# Sequential Side-Chain Swaps in a Helical Minibinder against an Acyl Carrier Protein

The target was an acyl carrier protein from a flatworm (Platyhelminthes); the sequence used may be one domain of it. Proteins of this family carry growing fatty acyl chains during fatty acid synthesis. The structures and binding effects described here all come from computation; none was measured.

Target sequence: MPSRSILFTHRSCRQINTLSFPFVPVNSFRQFSHGPPLTKPMIEDRVLLVLRLYDKVDGEKLNLKSELKKEFGLDSLDMVEVVMAMEEEFIFEIPDSDAQRFNTPLDIVQYICDKHDIYD

Starting binder, a 71-residue minibinder: SDEEEEAIVKEAVSVLRAAMRKARKRYPGIKRSILTRAFRRGLRVFRKNISPSGIRRAERAFRRAVRRALQ

The predicted pose of the binder on its target:
């Protein structure tokens, strides 16, 4: 059973990483290696991906510093939906008092990193 | 006023989050997607009536959406 760590669908840049040659793509194995712990770049990508699902969010303009309310017109209830989507994505609860401070995707990313003890 | 509306919004969110916690306890193993869709249904109902009665309607809409998804 070769190629155990190679066939998983990592972020696109990881799939382009150098691999041993010659190789046969790992067949139907879906779990080729235990994935690395969550990192800040992975959280950044997932936060932005979730936000792109919202009709009001222009994915072409979206970046970590985009002011969600000011630039995309999200209201308070939209922000609650965003926060709930993040709780679902990362499987944890965000108290309303903390969520009220979120303004940019970076605010959300930093909060998730802090709560999961993720350090660059 | 803006302060009164913001307080009602905070209460609606608190009520719906409590309803989600109750649903998780009542239905162990419930899919998160069911809870998320039910929550969004509750918010849509609340947007139509931002008031204390709208909160009660939102909570009922949430519970109904959960029950329908589990049938």
């Amino acid at each position: 059973m070769p190629s155990r760590s190679i066939l998983f669908t990592h972020r696109s840049c990881r799939q382009i990483n150098t691999l041993s040659f010659p190789f046969v793509p790992v067949n139907s194995f879906r779990q080729f290696s235990h994935g690395p712990p969550l990192t800040k770049p992975m959280i950044e990508d997932r936060v932005l991906l979730v936000l792109r699902l919202y009709d009001k969010v222009d994915g072409e303009k979206l970046n970590l510093k985009s002011e969600l309310k000011k630039e995309f017109g999200l209201d308070s209830l939209d922000m609650v939906e965003v926060v709930m989507a993040m709780e679902e994505e990362f499987i944890f609860e965000i108290p309303d008092s903390d969520a009220q401070r979120f303004n940019t995707p970076l605010d959300i990313v930093q909060y998730i990193c802090d709560k999961h003890d993720i350090y660059d | 006023s803006d302060e009164e509306e913001e307080a009602i919004v905070k209460e609606a969110v608190s009520v719906l989050r409590a309803a989600m916690r109750k649903a998780r306890k009542r239905y162990p193993g419930i899919k998160r997607s069911i809870l998320t869709r039910a929550f969004r249904r509750g918010l849509r109902v609340f947007r139509k009536n931002i008031s204390p009665s709208g909160i009660r309607r939102a909570e009922r809409a949430f519970r109904r959406a959960v029950r329908r998804a589990l049938q």

In the starting model, two binder helices lay against a target surface that mixed acidic and hydrophobic side chains. From helix 1, binder Glu6 hydrogen-bonded to target Ser76, Val9 packed on Leu77, and Val13 packed on Val80. Binder Arg17 formed salt bridges with target Glu87 and Asp96. From helix 2, Arg32 packed on Ile91, Thr36 touched Met84 and Glu88, Phe39 covered Val80 and Met84, Leu43 lay on Glu81, and Phe46 packed on Leu77. Binder Arg47 paired with Asp75 and Asp78. Each variant below was built on the running best at that point and compared with it.

## 1. Arginine 47 to glutamate

This swap in helix 2 was predicted to bind much worse, and the starting design remained the running best. Arg47 had formed salt bridges with target Asp75 and Asp78 while packing on Leu77. With Glu47, the model no longer settled on a dependable placement of the binder. The likely reason is charge: glutamate puts a negative group where the target already has two.

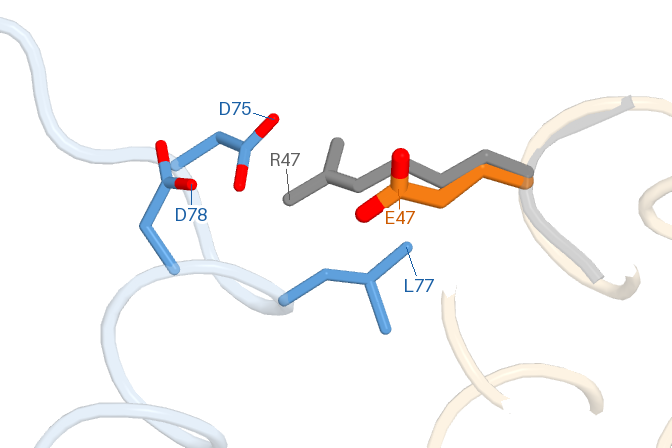
Close-up of arginine 47 to glutamate, laid onto the earlier design's pose, with the old side chain gray, the new one orange, and target Asp75, Leu77 and Asp78 blue. In every panel, a dashed line is a polar contact in that particular model; the text goes by what most predictions agree on, which may be fewer bonds.

## 2. Lysine 10 to alanine and arginine 47 to asparagine

Together, these swaps had a strongly negative predicted effect, and neither was kept. Lys10, in helix 1, had made only slight contact with target Gln100, whereas Arg47 held the same two aspartates and Leu77 as before. The variant gave no reliable pose. Asparagine is neutral and shorter than arginine, so loss of the salt bridges probably contributed, although the pair was not separated.

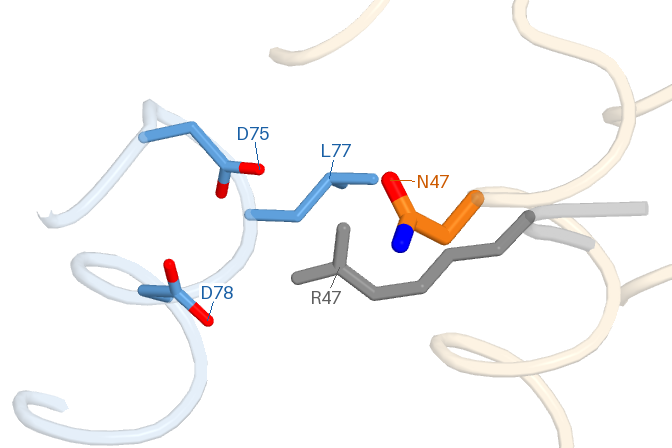
Close-up of arginine 47 to asparagine, with target Asp75, Leu77 and Asp78.

## 3. Glutamate 11 to glutamine and arginine 32 to tyrosine

The double variant was predicted to bind better and became the running best, carrying both swaps forward. Residue 11, in helix 1, had no steady target contact before or after. In helix 2, Arg32 had packed on target Ile91; Tyr32 instead hydrogen-bonded to Glu87 and packed on Glu88. Binder Met20 also gained packing on Met84. An aromatic, polar side chain seems to suit this spot, but the two swaps were not tested apart.

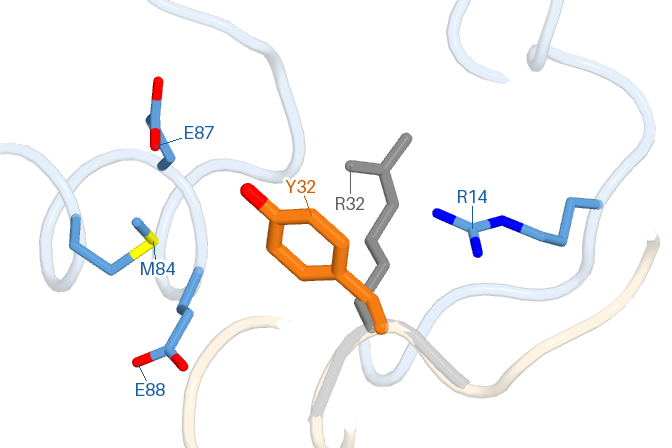
Close-up of arginine 32 to tyrosine, with the old binder laid onto the new pose and target Arg14, Met84, Glu87 and Glu88 drawn.

## 4. Threonine 36 to tyrosine

Predicted binding was much weaker, so Thr36 stayed. This helix 2 residue had packed on target Met84 and Glu88 and hydrogen-bonded to Glu88. Tyr36 packed on Met84 and Ala85 but lost the hydrogen bond. The pose shifted, and binder Arg40 exchanged its salt bridge with Glu88 for one with Glu81. Tyrosine's bulk was probably too great for a position that threonine had filled closely.

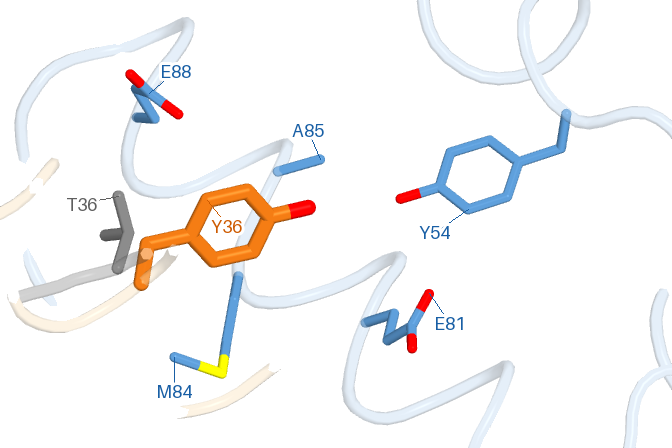
Close-up of threonine 36 to tyrosine, with target Tyr54, Glu81, Met84, Ala85 and Glu88.

## 5. Glutamate 3 to alanine, tyrosine 32 to arginine and threonine 36 to serine

This triple variant was expected to be a weaker binder, and the running best was unchanged. Residue 3, in helix 1, made no steady target contact in either version. Returning position 32 to arginine replaced the contacts with Glu87 and Glu88 by faint ones to Glu87, Phe92 and Glu93. Ser36 kept packing on Met84 and the hydrogen bond to Glu88, but no longer packed on Glu88. The loss of aromatic contact at position 32 may have mattered, though the swaps came as a set.

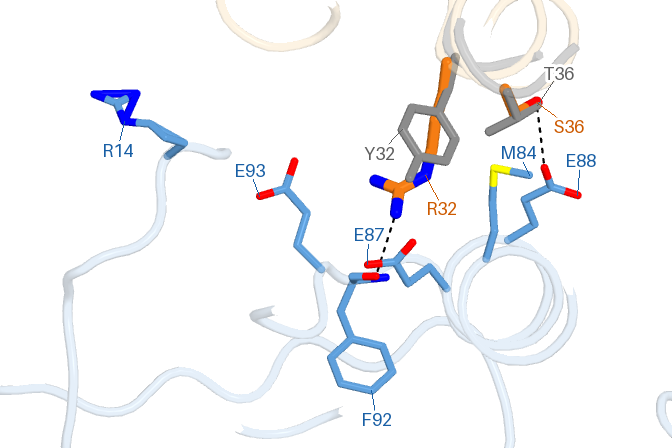
Close-up of tyrosine 32 to arginine and threonine 36 to serine, with target Arg14, Met84, Glu87, Glu88, Phe92 and Glu93.

## 6. Valine 13 to arginine

The predicted effect was strongly negative, and valine was retained. Val13, in helix 1, had packed on target Val80, one hydrophobic side chain against another. With Arg13, no trustworthy pose emerged. A long, charged side chain is probably a poor replacement for a compact hydrophobic one facing Val80.

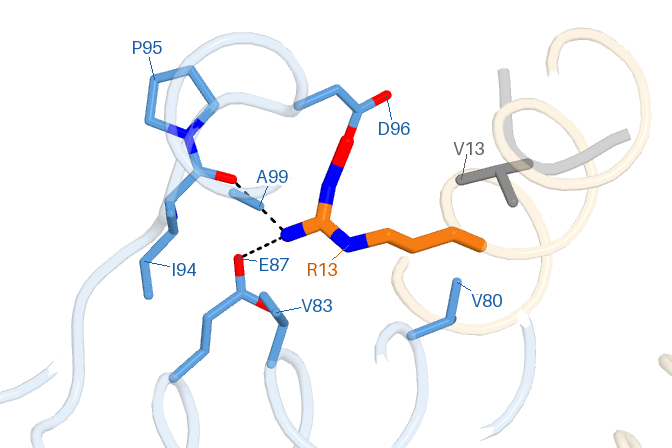
Close-up of valine 13 to arginine, with target Val80, Val83, Glu87, Ile94, Pro95, Asp96 and Ala99.

## 7. Arginine 24 to tryptophan and threonine 36 to asparagine

The pair was predicted to bind far more weakly, and neither swap was adopted. Arg24, near the end of helix 1, had formed a salt bridge with target Glu93; Thr36 had its contacts with Met84 and Glu88. The binder's placement became uncertain with both swaps present. Tryptophan cannot replace arginine's positive charge, which may be part of the reason, but the contributions cannot be divided.

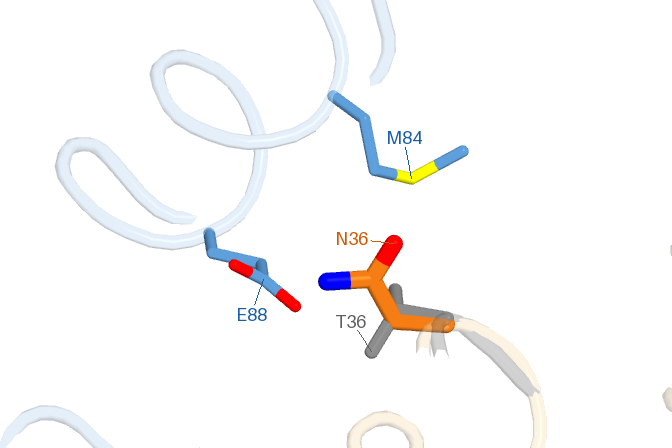
Close-up of threonine 36 to asparagine, laid onto the earlier design's pose, with target Met84 and Glu88.

## 8. Valine 9 to isoleucine

This variant was predicted to bind more tightly, and Ile9 joined the running best. Val9, in helix 1, had packed on target Leu77; Ile9 kept that contact and added packing on Ser76. The slightly larger hydrophobic side chain probably covered a little more of the surface without changing the chemistry.

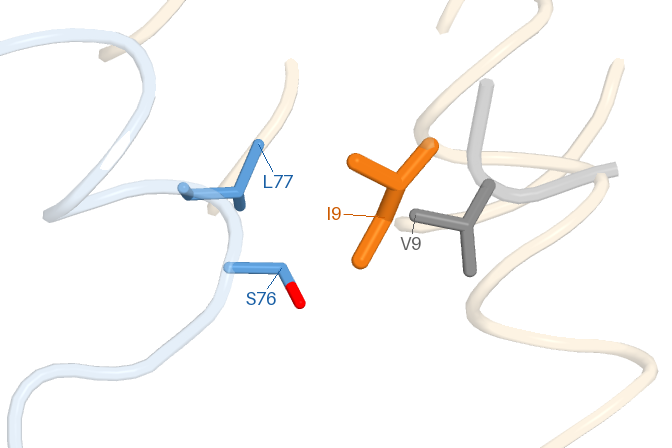
Close-up of valine 9 to isoleucine, with target Ser76 and Leu77.

## 9. Valine 13 to alanine, arginine 17 to phenylalanine and arginine 21 to glutamine

These three helix 1 swaps were together predicted to bind much worse, and all were dropped. Val13 had packed on target Val80, Arg17 had bridged Glu87 and Asp96, and Arg21 had made no steady contact. The variant had no dependable pose. Less hydrophobic surface at 13 and lost charge at 17 are both plausible causes, and this variant cannot choose between them.

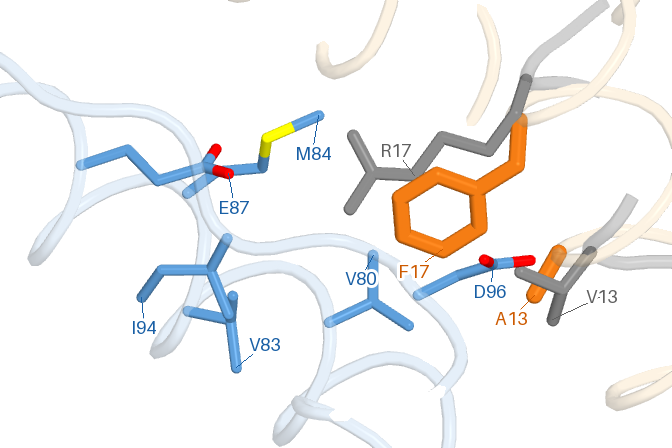
Close-up of arginine 17 to phenylalanine and valine 13 to alanine, with target Val80, Val83, Met84, Glu87, Ile94 and Asp96.

## 10. Threonine 36 to methionine

Predicted binding was again much weaker, and Thr36 remained. Met36 made only marginal contact with target Glu81 and Met84, and the hydrogen bond to Glu88 was gone. Elsewhere, binder Arg17 gained a hydrogen bond to the backbone of Ile94, Arg21 gained a salt bridge with Glu93, and Arg40 moved its salt bridge from Glu88 to Glu81, while Ile9 lost its packing on Ser76. The new polar contacts evidently did not offset the change; methionine's size and lack of a hydrogen-bonding hydroxyl probably both count against it.

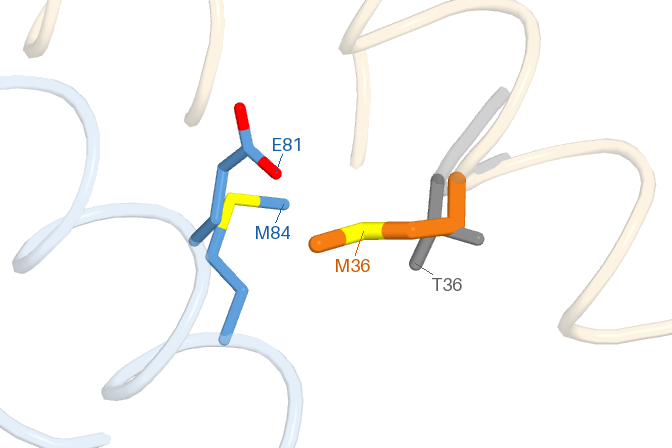
Close-up of threonine 36 to methionine, with the old binder laid onto the new pose and target Glu81 and Met84 drawn.

## 11. Tyrosine 32 to phenylalanine

The predicted effect was close to nil, so Tyr32 was kept. In the running best, Tyr32 packed on target Glu88, and Phe32 did the same. The aromatic ring therefore seems to matter more here than the hydroxyl.

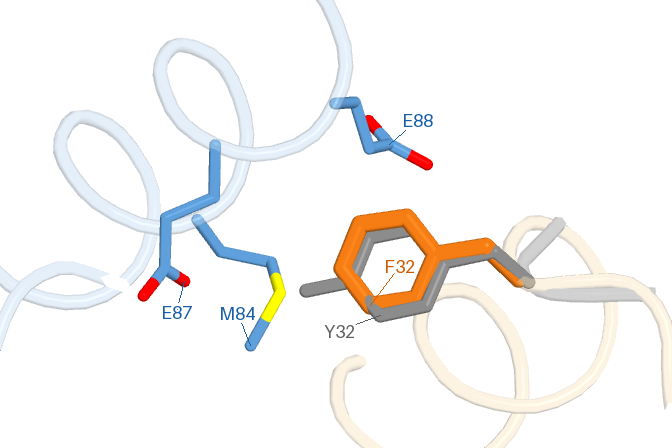
Close-up of tyrosine 32 to phenylalanine, with target Met84, Glu87 and Glu88.

## 12. Arginine 17 to phenylalanine

Tested alone, this swap was predicted to bind far worse, and Arg17 stayed. Its salt bridges with target Glu87 and Asp96 could not be formed by phenylalanine, and no reliable pose was found. In this binding pose, the positive charge was probably important.

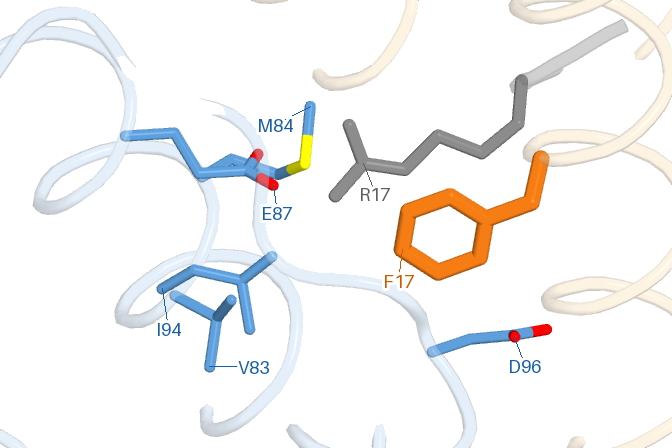
Close-up of arginine 17 to phenylalanine, with target Val83, Met84, Glu87, Ile94 and Asp96.

## 13. Arginine 37 to leucine and arginine 44 to methionine

The double variant was expected to be a weaker binder, and both arginines were retained. Neither helix 2 position made steady target contact before or after the swaps. The contacts therefore do not explain the result.

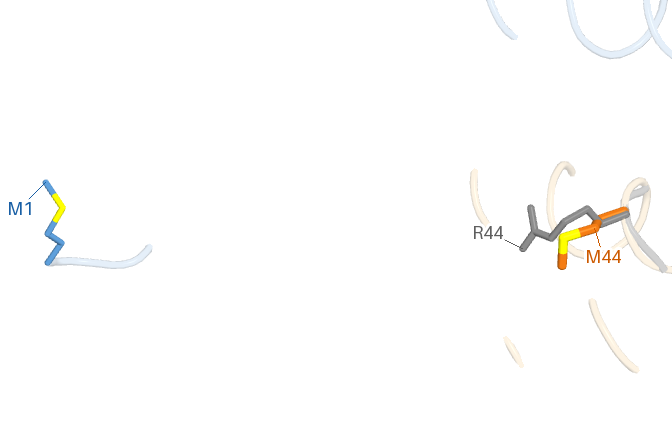
Close-up of arginine 44 to methionine, with target Met1.

## 14. Valine 13 to histidine, arginine 44 to tryptophan and arginine 47 to methionine

For this set, the predicted effect was strongly negative, and nothing was carried forward. Val13 had packed on target Val80, Arg47 had paired with Asp75 and Asp78 while packing on Leu77, and Arg44 had touched nothing steadily. The model lost a confident placement. Methionine cannot form arginine's salt bridges, a probable contributor, but the individual effects remain unresolved.

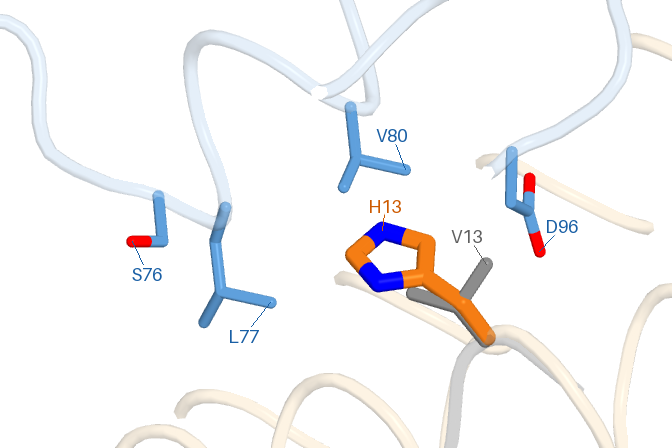
Close-up of valine 13 to histidine, laid onto the earlier design's pose, with target Ser76, Leu77, Val80 and Asp96.

## 15. Methionine 20 to isoleucine, arginine 37 to asparagine and phenylalanine 46 to valine

The trio was predicted to bind much more weakly, leaving the running best as it was. Met20, in helix 1, had packed on target Met84, and Phe46, in helix 2, on Leu77; Arg37 had no steady contact. No dependable pose resulted. Valine offers much less surface than phenylalanine, which may have hurt, though the three swaps were not isolated.

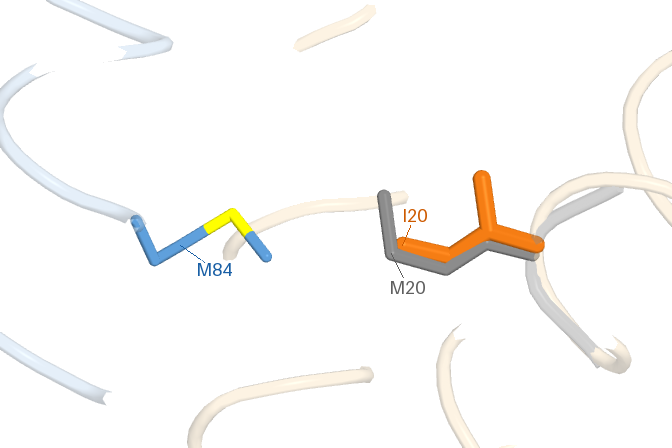
Close-up of methionine 20 to isoleucine, laid onto the earlier design's pose, with target Met84.

## 16. Tyrosine 32 to phenylalanine, phenylalanine 39 to histidine and leucine 43 to alanine

This helix 2 combination was predicted to bind better, and all three swaps entered the running best. Phe32 packed on target Met84, Ala85 and Glu88. His39 gave up Phe39's contact with Met84 but still packed on Val80, added Glu81, and hydrogen-bonded to the backbone of Leu77. Ala43 packed on Leu77, where Leu43 had touched Glu81.

The pose also shifted. Binder Val13 gained Ser76, and Arg17 gained packing on Val80 and a hydrogen bond to the backbone of Ile94; Glu6 lost its hydrogen bond to Ser76, and Ile9 lost both its contacts. The smaller Ala43 may have allowed a closer fit. Phe32 alone had made little difference earlier, but the shares of the three swaps remain unknown.

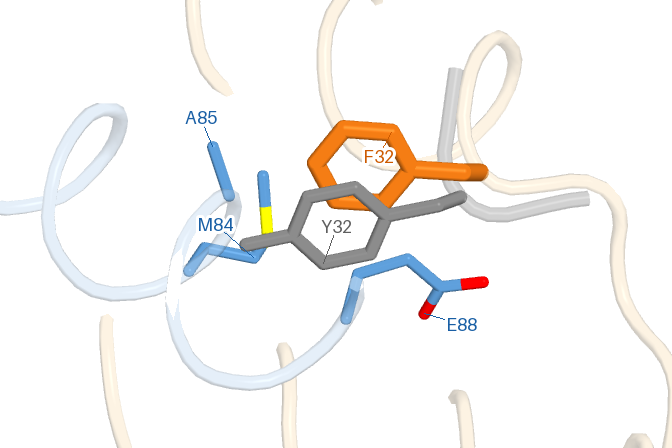
Close-up of tyrosine 32 to phenylalanine, with the old binder laid onto the new pose and target Met84, Ala85 and Glu88 drawn.

## 17. Phenylalanine 32 to serine and histidine 39 to asparagine

Predicted binding was much weaker with this pair, and Phe32 and His39 stayed. Ser32 hydrogen-bonded to target Glu88 but lost the packing on Met84 and Ala85. Asn39 still packed on Val80 and Glu81 and hydrogen-bonded to Glu81, but no longer to the backbone of Leu77. Binder Arg21 gained a salt bridge with Glu87, while Thr36 lost Met84. Serine's small, polar side chain probably could not replace the aromatic surface, though asparagine may share the blame.

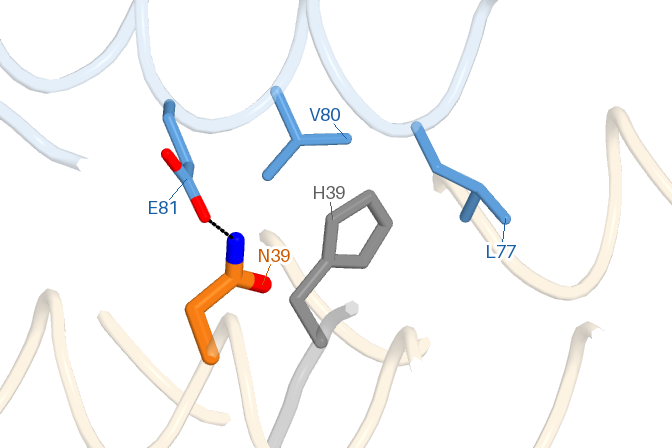
Close-up of histidine 39 to asparagine, with target Leu77, Val80 and Glu81.

## 18. Arginine 17 to phenylalanine

In the shifted pose, this swap was predicted to bind about as well as the running best, which kept Arg17. Arginine had packed on target Val80 and Asp96, bridged Glu87 and Asp96, and hydrogen-bonded to the backbone of Ile94. Phe17 gave up those polar links but packed on Val80, Val83, Met84, Asp96 and Ala99. Binder Arg21 gained Met84 and a salt bridge with Glu87, while Thr36 lost Met84. Hydrophobic packing probably compensated here for the lost charge, unlike in the earlier pose.

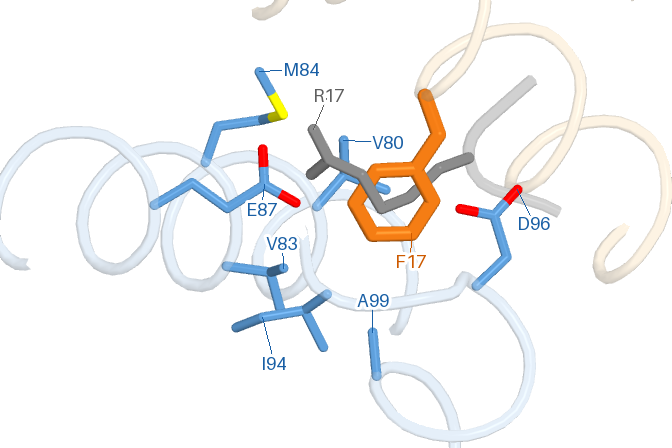
Close-up of arginine 17 to phenylalanine, with target Val80, Val83, Met84, Glu87, Ile94, Asp96 and Ala99.

## The final design

The overall best was the variant from section 16, predicted to bind far better than the starting design. It carried isoleucine 9, glutamine 11, phenylalanine 32, histidine 39 and alanine 43.

Final sequence: SDEEEEAIIKQAVSVLRAAMRKARKRYPGIKFSILTRAHRRGARVFRKNISPSGIRRAERAFRRAVRRALQ

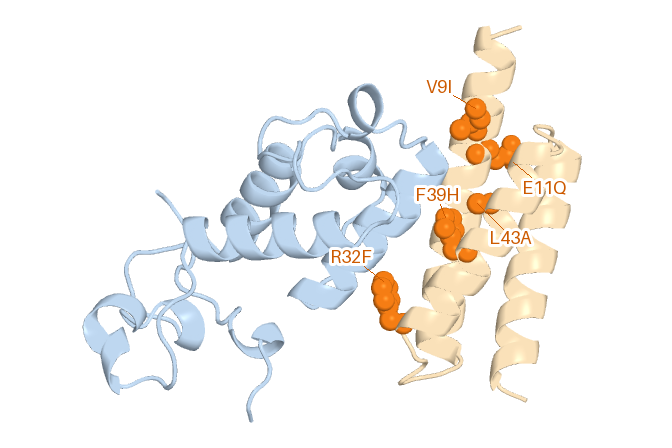
The whole final complex, with the target pale blue, the binder pale orange, and the side chains that differ from the start shown as orange spheres.

## What this target wants from a binder

The predictions favor a two-helix binder that places hydrophobic side chains over target Leu77, Val80 and Met84 and positive charges beside the surrounding acids. In the final model, binder Arg47 paired with Asp75 and Asp78, despite lying close to the like-charged Lys56. Every replacement tried there was predicted to be much worse, glutamate on its own and asparagine and methionine in combinations, so arginine is the favored choice.

Position 36 favors threonine. Tyrosine and methionine were each predicted to be much worse alone, while serine and asparagine appeared only in weaker combinations. Position 13 favors a compact hydrophobic residue: arginine failed to give a confident pose alone, and the evidence against alanine and histidine is less certain because other swaps accompanied them. Phe46 on Leu77 and Met20 on Met84 also appear worth keeping, with the same reservation.

Position 32 favors an aromatic ring, with tyrosine and phenylalanine nearly interchangeable when compared directly. Histidine 39 and alanine 43 belong to the best combination, but neither was tested alone. Isoleucine 9 helped when introduced, yet its contacts disappeared in the later pose, so its lasting value is unclear. Position 17 depends on the pose: arginine was strongly favored at first, whereas phenylalanine later matched it.

The predictions advise against negative charge facing Asp75 and Asp78, bulky side chains at position 36, and charge at position 13. They also suggest caution with arginines that seem idle: replacing Arg37 and Arg44 together was predicted to weaken binding, for reasons the contacts do not show.